Nanobody variants against the Vibrio phosphorelay protein LuxU

Target sequence: MELINKNKIAHLAQEIGEENVPILLDIFLSELSAYTQKLADQNLPDKIEYLKDISHALKSSAASFGADKLCAKAVDIDSKGKANCIFDEAEEVAAMRALIEETHRCYCHLMD

Starting nanobody, numbered sequentially along the chain: EVQLVESGGGLVQAGGSLRLSCVASGIIDMSDWMAWYRQPPGNERDWVATISFARTVYADSVKGRFTVSRDNAKNTLYLQMNSLEPEDTATYYCWDFAGRIWGQGTLVTVSS

A model of the two together, with the target as the first chain:
Amino acid sequence: MELINKNKIAHLAQEIGEENVPILLDIFLSELSAYTQKLADQNLPDKIEYLKDISHALKSSAASFGADKLCAKAVDIDSKGKANCIFDEAEEVAAMRALIEETHRCYCHLMD
Amino acid sequence: EVQLVESGGGLVQAGGSLRLSCVASGIIDMSDWMAWYRQPPGNERDWVATISFARTVYADSVKGRFTVSRDNAKNTLYLQMNSLEPEDTATYYCWDFAGRIWGQGTLVTVSS
Repeated sequence: MELINKNKIAHLAQEIGEENVPILLDIFLSELSAYTQKLADQNLPDKIEYLKDISHALKSSAASFGADKLCAKAVDIDSKGKANCIFDEAEEVAAMRALIEETHRCYCHLMD
Repeated sequence: EVQLVESGGGLVQAGGSLRLSCVASGIIDMSDWMAWYRQPPGNERDWVATISFARTVYADSVKGRFTVSRDNAKNTLYLQMNSLEPEDTATYYCWDFAGRIWGQGTLVTVSS
């Protein structure tokens, strides 16, 4: 399972036009940064609920941009949330933060 | 089966306003990433705006004049277009990242 699948980025380009992909990718990267900032925020009252919310959103966006590892993690969390599974908050938040940060760095290097 | 249906297009004089709707049907959750695009006559589709989990972003050409909103209970995405200009003449499409589909489009014609 790849961190970034370039074939999916190429497929997105065919669907929406090559010139539009950098615009959407920039929005996606900004979204990822916002997620990690919120997950690190000690004042966030319900980190598990936020984690479920962003995981639901990430299923489609991560898939479209080829972030396959992030997509798989988001699908896992969203499925567990819908099944009312009990989460180890510290473990799940740390794992998602690390994966988002790694994914973000990889896209930044790819765009260089 | 996922379908998107745009409506609200029509003929309007420069300076006028229109509100477009995009209704999603099927298993799509409208809380995900959605976008508006437009295709001027004889040109390629151009990005207009994206609404994501955390933010709404607009193309510079429509900033301050167009507003995206959504009603998740109705699975409907809206585009409020104010201060319309002849250059806004296009077929307007919505795009759903969850379903990876385009709607059929709604024509907006702005006369001088």

All structures and outcomes here are computed predictions, not laboratory measurements.

1. T50F+S52K changes two CDR2 residues of the starting design, the initial parent sequence. Binder T50 only grazes target L24 and I27, while S52 hydrogen-bonds to target E31. Predicted binding worsens, and the mutations are dropped. F50 reaches target N20, I23 and L24, and K52 forms a salt bridge with E31, but the pose shifts and binder W33 loses target F28 and S61. The larger side chains may win their contacts by displacing the binder.

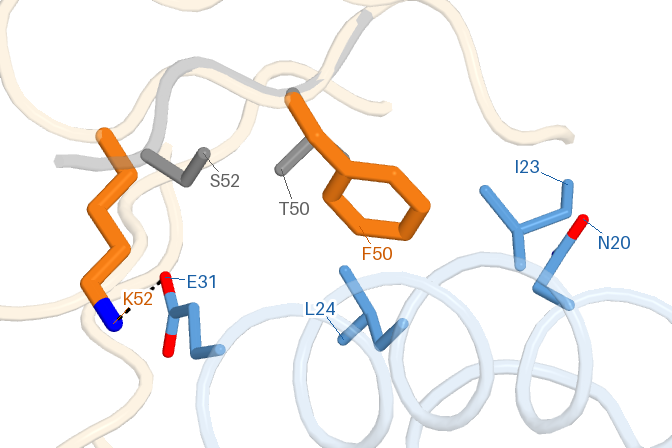
T50F+S52K near target N20, I23, L24 and E31, with the old binder laid onto the new pose; old side chains are gray, new ones orange and target residues blue. Throughout, dashed lines are the polar contacts of just the one model drawn; the text goes by what most predictions agree on, which may be fewer bonds.

2. F97V+R100L alters CDR3. Binder F97 lies against target L24 and F65; R100 forms a salt bridge with target E15 and a hydrogen bond with S64. The pair is a setback for predicted binding and is not kept. V97 gains a backbone hydrogen bond to target S64 but leaves both hydrophobic partners, and L100 contacts only target H11. Reduced coverage of the target is a plausible cause, though the two effects cannot be separated.

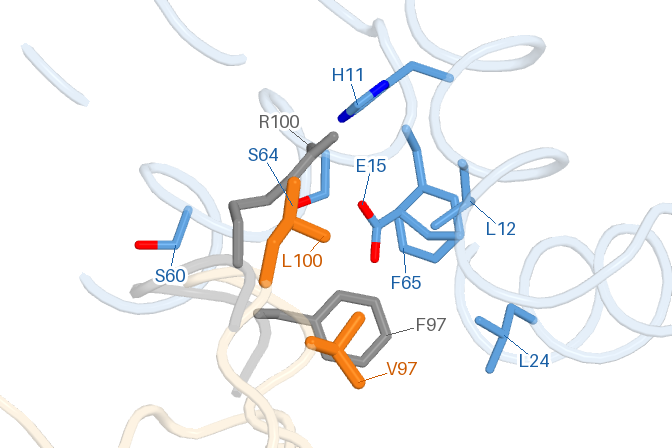
F97V+R100L with target H11, L12, E15, L24, S60, S64 and F65.

3. R55L replaces a CDR2 arginine that hydrogen-bonds to target S30. Modelled affinity is higher, and this variant becomes the parent sequence. L55 rests against target S30 and E31. A compact nonpolar side chain covering this helix surface appears to be worth more than a hydrogen bond from a long, flexible arginine.

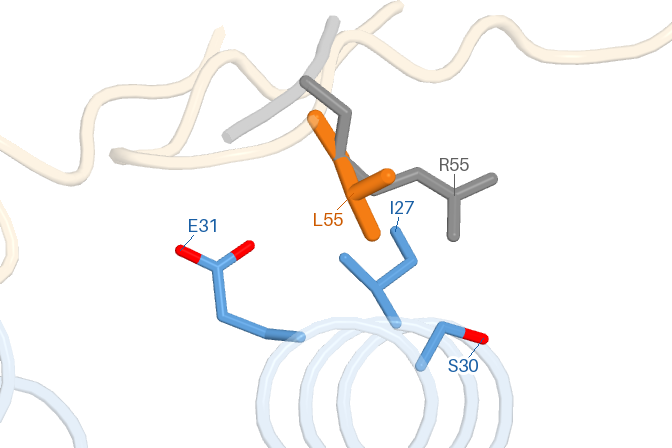
R55L with target I27, S30 and E31.

4. V57E+R100Y changes binder V57, which touches target I27 from CDR2, and R100, the partner of target E15 and S64. Relative to the parent sequence, the variant is a poorer binder in the prediction and is discarded. Y100 gives up the salt bridge but spreads over target H11, L12, E15 and S64. E57 still meets target I27, and placing a carboxylate against that hydrophobic side chain may be costly.

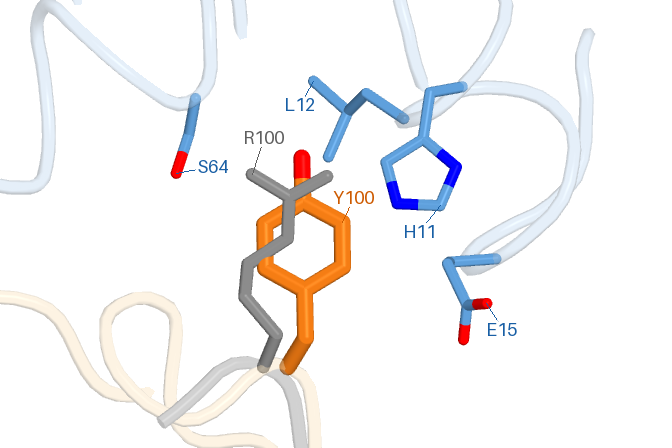
R100Y with target H11, L12, E15 and S64.

5. W95Y exchanges a CDR3 tryptophan that lies against target E15 and I16. By the model's reckoning, the variant binds more weakly than the parent sequence, so W95 stays. Y95 retains only I16, and binder R100 loses its hydrogen bond to target S64. The smaller, more polar ring probably fills this site less well than the indole.

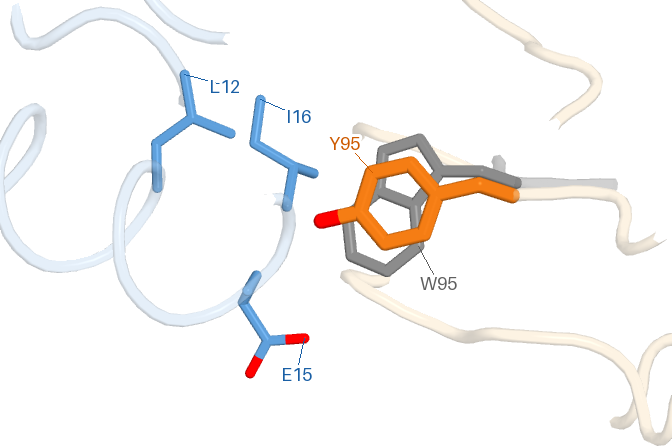
W95Y with target L12, E15 and I16.

6. S52K+F97I replaces the binder serine bonded to target E31 and the phenylalanine touching target L24 and F65. Predicted binding worsens sharply, and neither mutation is kept. The variant has no reliable docking arrangement, so contacts cannot explain the result. Both lysine at binder position 52 and a beta-branched residue at 97 have appeared in earlier weaker variants, and either could contribute.

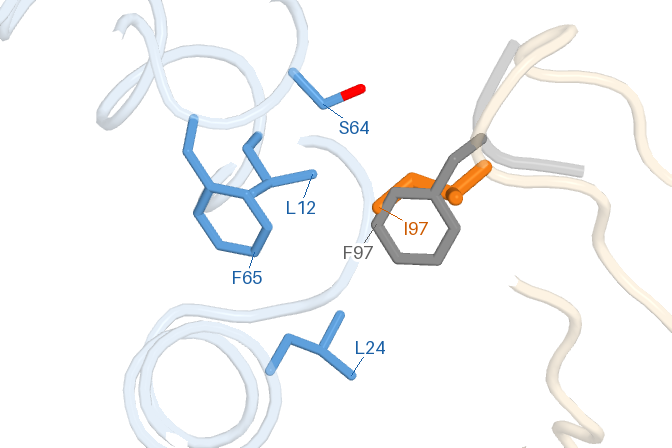
F97I with target L12, L24, S64 and F65.

7. T50L+F53Q acts on CDR2. In the parent sequence, binder T50 touches target I27, and F53 lies among target Y35, D53, I54 and A57, with a backbone hydrogen bond to E31. The pair is a large setback for predicted binding and is dropped. Q53 keeps only target D53, and L50 merely brushes target L24 and I27. A polar amide seems poorly suited to this largely hydrophobic site, although T50L may share the cost.

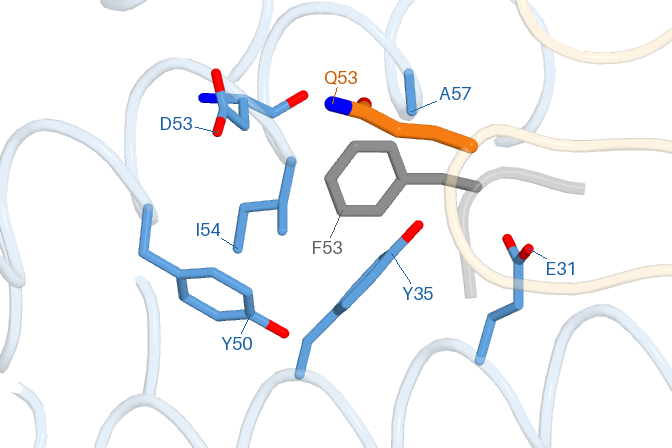
F53Q with target E31, Y35, Y50, D53, I54 and A57.

8. V57A+R100L shortens the binder valine on target I27 and removes the arginine bonded to target E15 and S64. Modelled affinity is lower, and the parent sequence stands. A57 still touches target I27, while L100 makes only glancing contact with target H11, L12, E15 and S64. The variant probably gives up polar bonds and some cover of I27 for little new packing.

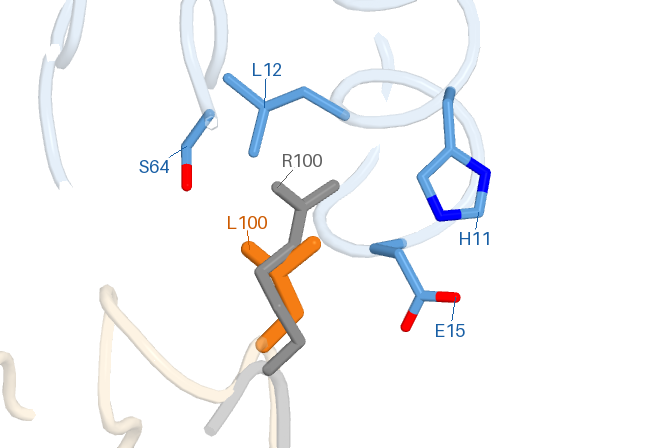
R100L with target H11, L12, E15 and S64.

9. A98K+R100Y changes CDR3, where binder A98 scarcely reaches target S60 and R100 bonds to target E15 and S64. The variant is predicted to bind better than the parent sequence, and both mutations are carried forward. K98 lies against target S60, Y100 covers target H11, L12 and E15, and binder W33 and Y37 gain target L24 and I16, respectively. Broader packing may outweigh the lost salt bridge. R100Y also appears in the weaker variant 4, so its partner mutation seems to matter.

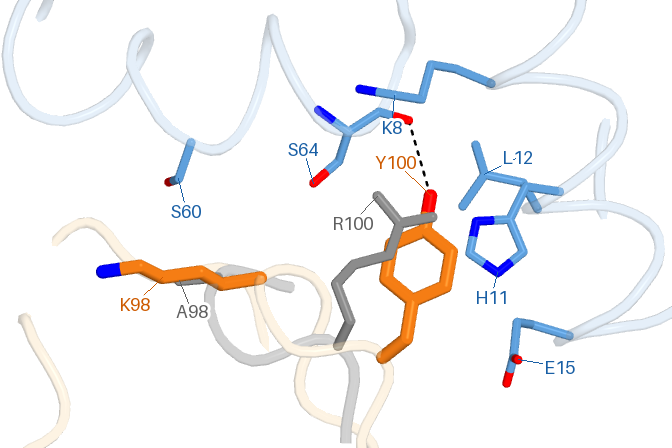
A98K+R100Y with target K8, H11, L12, E15, S60 and S64.

10. F53M+Y100M replaces two binder rings: F53, among target Y35, D53, I54 and A57, and Y100, on target H11, L12 and E15. By the model's reckoning, the variant binds about as well as the parent sequence, which is retained. Each methionine reproduces its predecessor's contacts, including the backbone hydrogen bond from binder position 53 to target E31. Unless opposing effects cancel, neither site requires an aromatic ring.

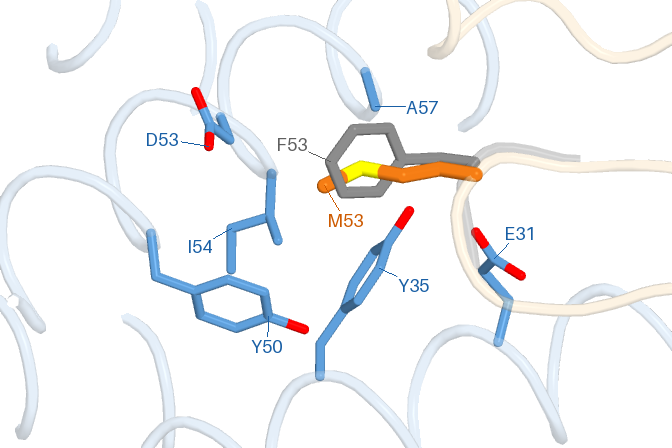
F53M with target E31, Y35, Y50, D53, I54 and A57.

11. S52Y+A54R enlarges two CDR2 residues that hydrogen-bond to target E31, A54 through its backbone. Predicted binding falls steeply, and the variant is discarded. No dependable pose emerges from which to read contacts. One possibility is that the loop sits too close to the target helix to accommodate these bulky side chains.

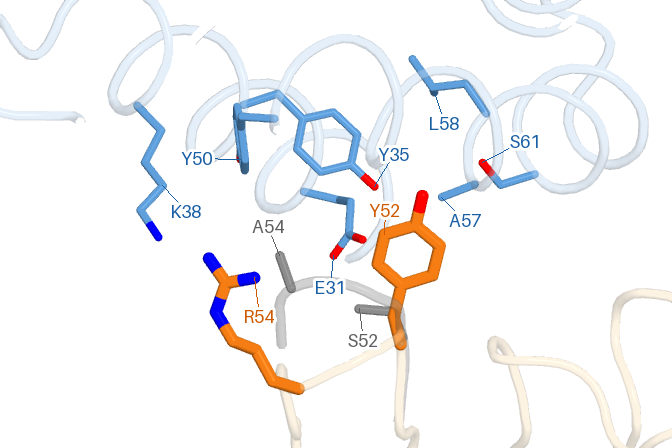
S52Y+A54R laid onto the earlier design's pose, with target E31, Y35, K38, Y50, A57, L58 and S61.

12. S52E alone replaces the binder serine that hydrogen-bonds to target E31. The mutation is a major setback for predicted binding, and S52 stays. E52 presses its negative charge against target E31, and framework contacts from binder Y37 and R45 to target I16 and N20 disappear. Repulsion is a likely contributor. Since lysine and tyrosine here also accompany weaker predictions, size and the lost serine bond probably matter too.

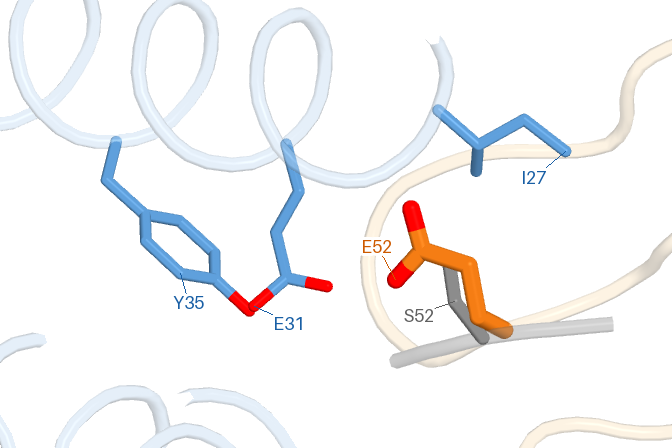
S52E with target I27, E31 and Y35.

13. W33G removes the CDR1 tryptophan that spans target L24, I27, F28, E31, S61 and F65. Modelled affinity is far lower, and the mutation is not kept. G33 makes no consistent contact, and binder F53 and A54 lose their backbone hydrogen bonds to target E31. The indole appears both to fill the hydrophobic center of the site and to hold CDR2 in position.

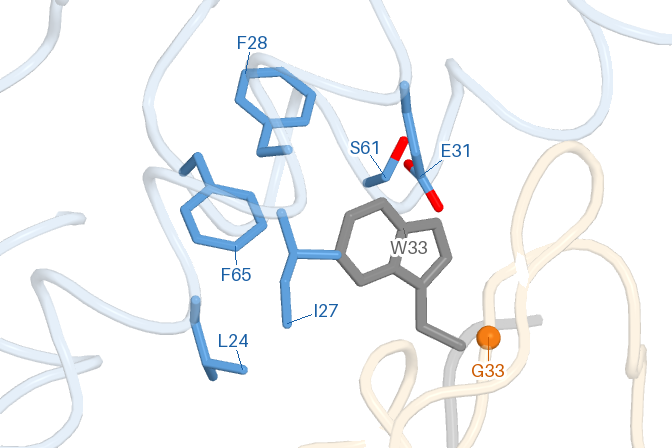
W33G with target L24, I27, F28, E31, S61 and F65.

14. F97L+Y100F changes binder F97, on target L24 and F65, and Y100, on target H11, L12 and E15. The variant is a better binder in the prediction and becomes the parent sequence. L97 leaves target L24 but keeps F65, and it both touches S64 and hydrogen-bonds to it through the backbone. F100 adds target S64 to the tyrosine's contacts. CDR3 may settle more closely around S64, with leucine retaining the F65 contact that valine loses, but neither mutation can be credited alone.

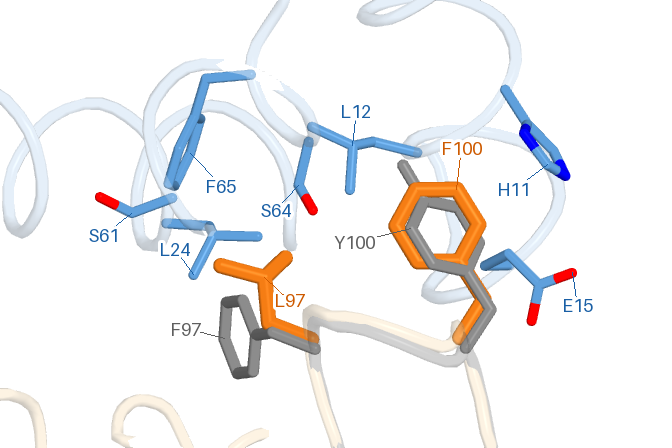
F97L+Y100F with target H11, L12, E15, L24, S61, S64 and F65.

15. T50I+V57F enlarges two CDR2 residues that both touch target I27. By the model's reckoning, the variant binds much more weakly than the parent sequence, and it is dropped. Both new residues keep target I27, and I50 adds L24, but binder W33 loses target L24 and binder Y37 loses target I16 and N20. The added bulk may prop apart the neighboring surfaces.

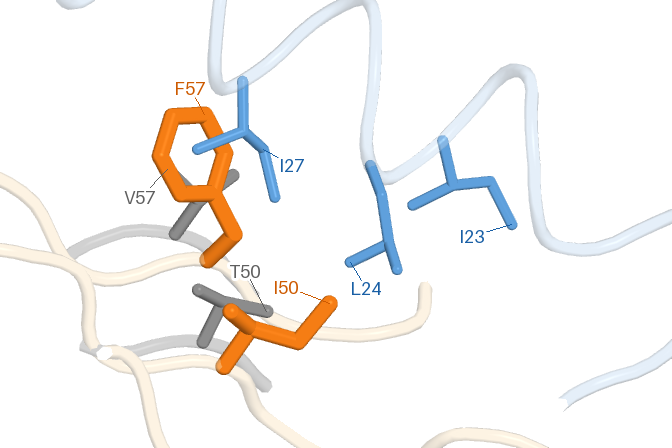
T50I+V57F with target I23, L24 and I27.

16. L55F+F100A changes binder L55, on target S30 and E31, and F100, on target H11, L12, E15 and S64. Predicted binding holds steady, and the parent sequence is retained. F55 extends to target A34, while A100 keeps only target E15. A gain in CDR2 may offset a loss in CDR3, or both positions may simply tolerate these changes.

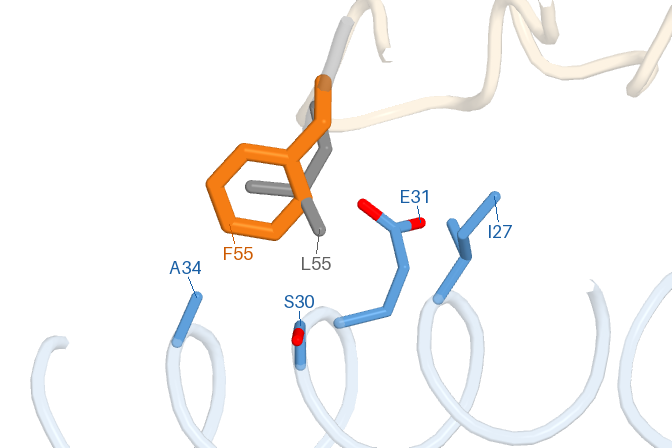
L55F with target I27, S30, E31 and A34.

17. V57M+F100Y replaces the binder valine on target I27 and the phenylalanine on target H11, L12, E15 and S64. The pair is a setback for predicted binding and is discarded. M57 keeps target I27, but Y100 loses target S64, and binder F53 loses its backbone hydrogen bond to target E31. Every replacement of binder V57 accompanies a weaker prediction, suggesting that valine fits well, although none is tested alone.

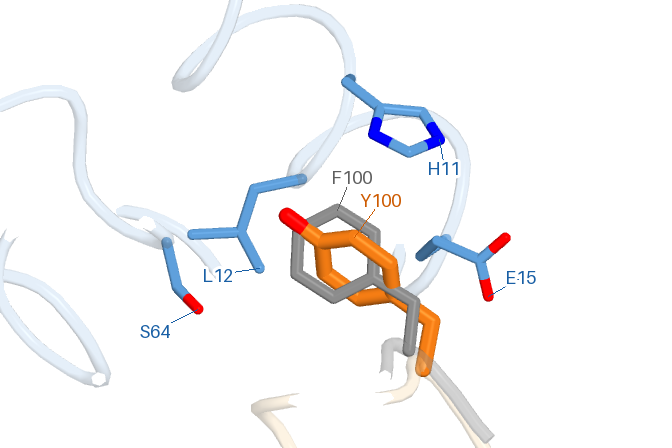
F100Y with target H11, L12, E15 and S64.

18. W33R substitutes arginine for the binder tryptophan that covers target L24, I27, F28, E31, S61 and F65. Modelled affinity is much lower, and W33 stays. R33 forms a salt bridge with target E31 but otherwise keeps only F65, and binder F53 and A54 again lose their backbone bonds to E31. As with glycine, the likely cause is the missing hydrophobic surface, which a charge pair does not replace.

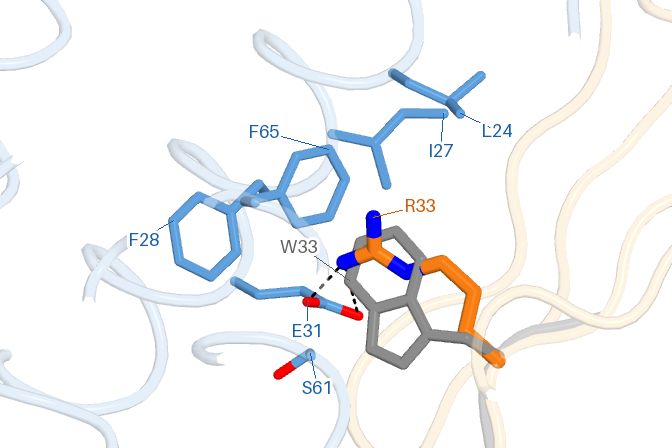
W33R with target L24, I27, F28, E31, S61 and F65.

The best design overall is variant 14, which differs from the start by R55L+F97L+A98K+R100F. It has a confidently modelled interface and is predicted to bind far better than the starting nanobody.

Final sequence: EVQLVESGGGLVQAGGSLRLSCVASGIIDMSDWMAWYRQPPGNERDWVATISFALTVYADSVKGRFTVSRDNAKNTLYLQMNSLEPEDTATYYCWDLKGFIWGQGTLVTVSS

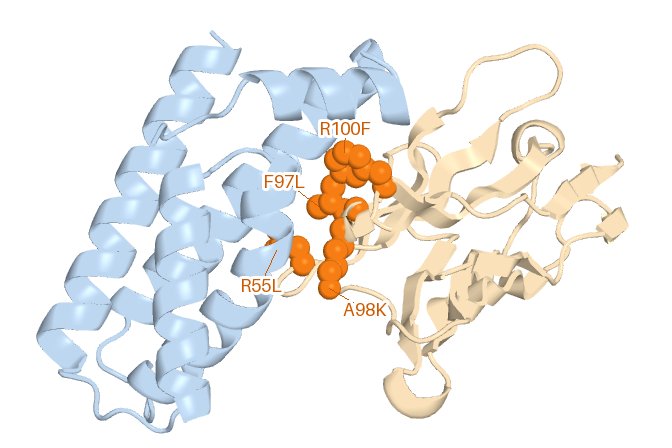
The whole final complex, with the target pale blue, the binder pale orange and the side chains that differ from the start as orange spheres.

The predictions favor a binder that covers the hydrophobic face of the LuxU helices with large, well-fitted side chains. Binder W33 is central, spanning target L24, I27, F28 and F65. Binder W95, preferred to tyrosine, covers target L12, I16 and L24, while framework Y37, W47 and W102 extend the contact over target I16, N20, I23 and I27.

In CDR2, the predictions favor a small hydrogen-bonding serine at 52, which joins the backbone of binder residues 53 and 54 in holding target E31. Position 53 suits phenylalanine or methionine against target Y35, I54 and A57, and position 55 suits leucine better than arginine. In CDR3, the favored combination is L97 at target S64 and F65, K98 at target S60, and F100 across target H11, L12 and E15. These three arrive through paired mutations, and position 100 appears fairly tolerant.

The predictions argue against removing binder W33, placing a charged or bulky residue at 52, or trading hydrophobic packing for a salt bridge. On the less direct evidence of paired mutations, they also disfavor enlarging binder T50, replacing V57 or A54, and using glutamine at 53 or a beta-branched residue at 97.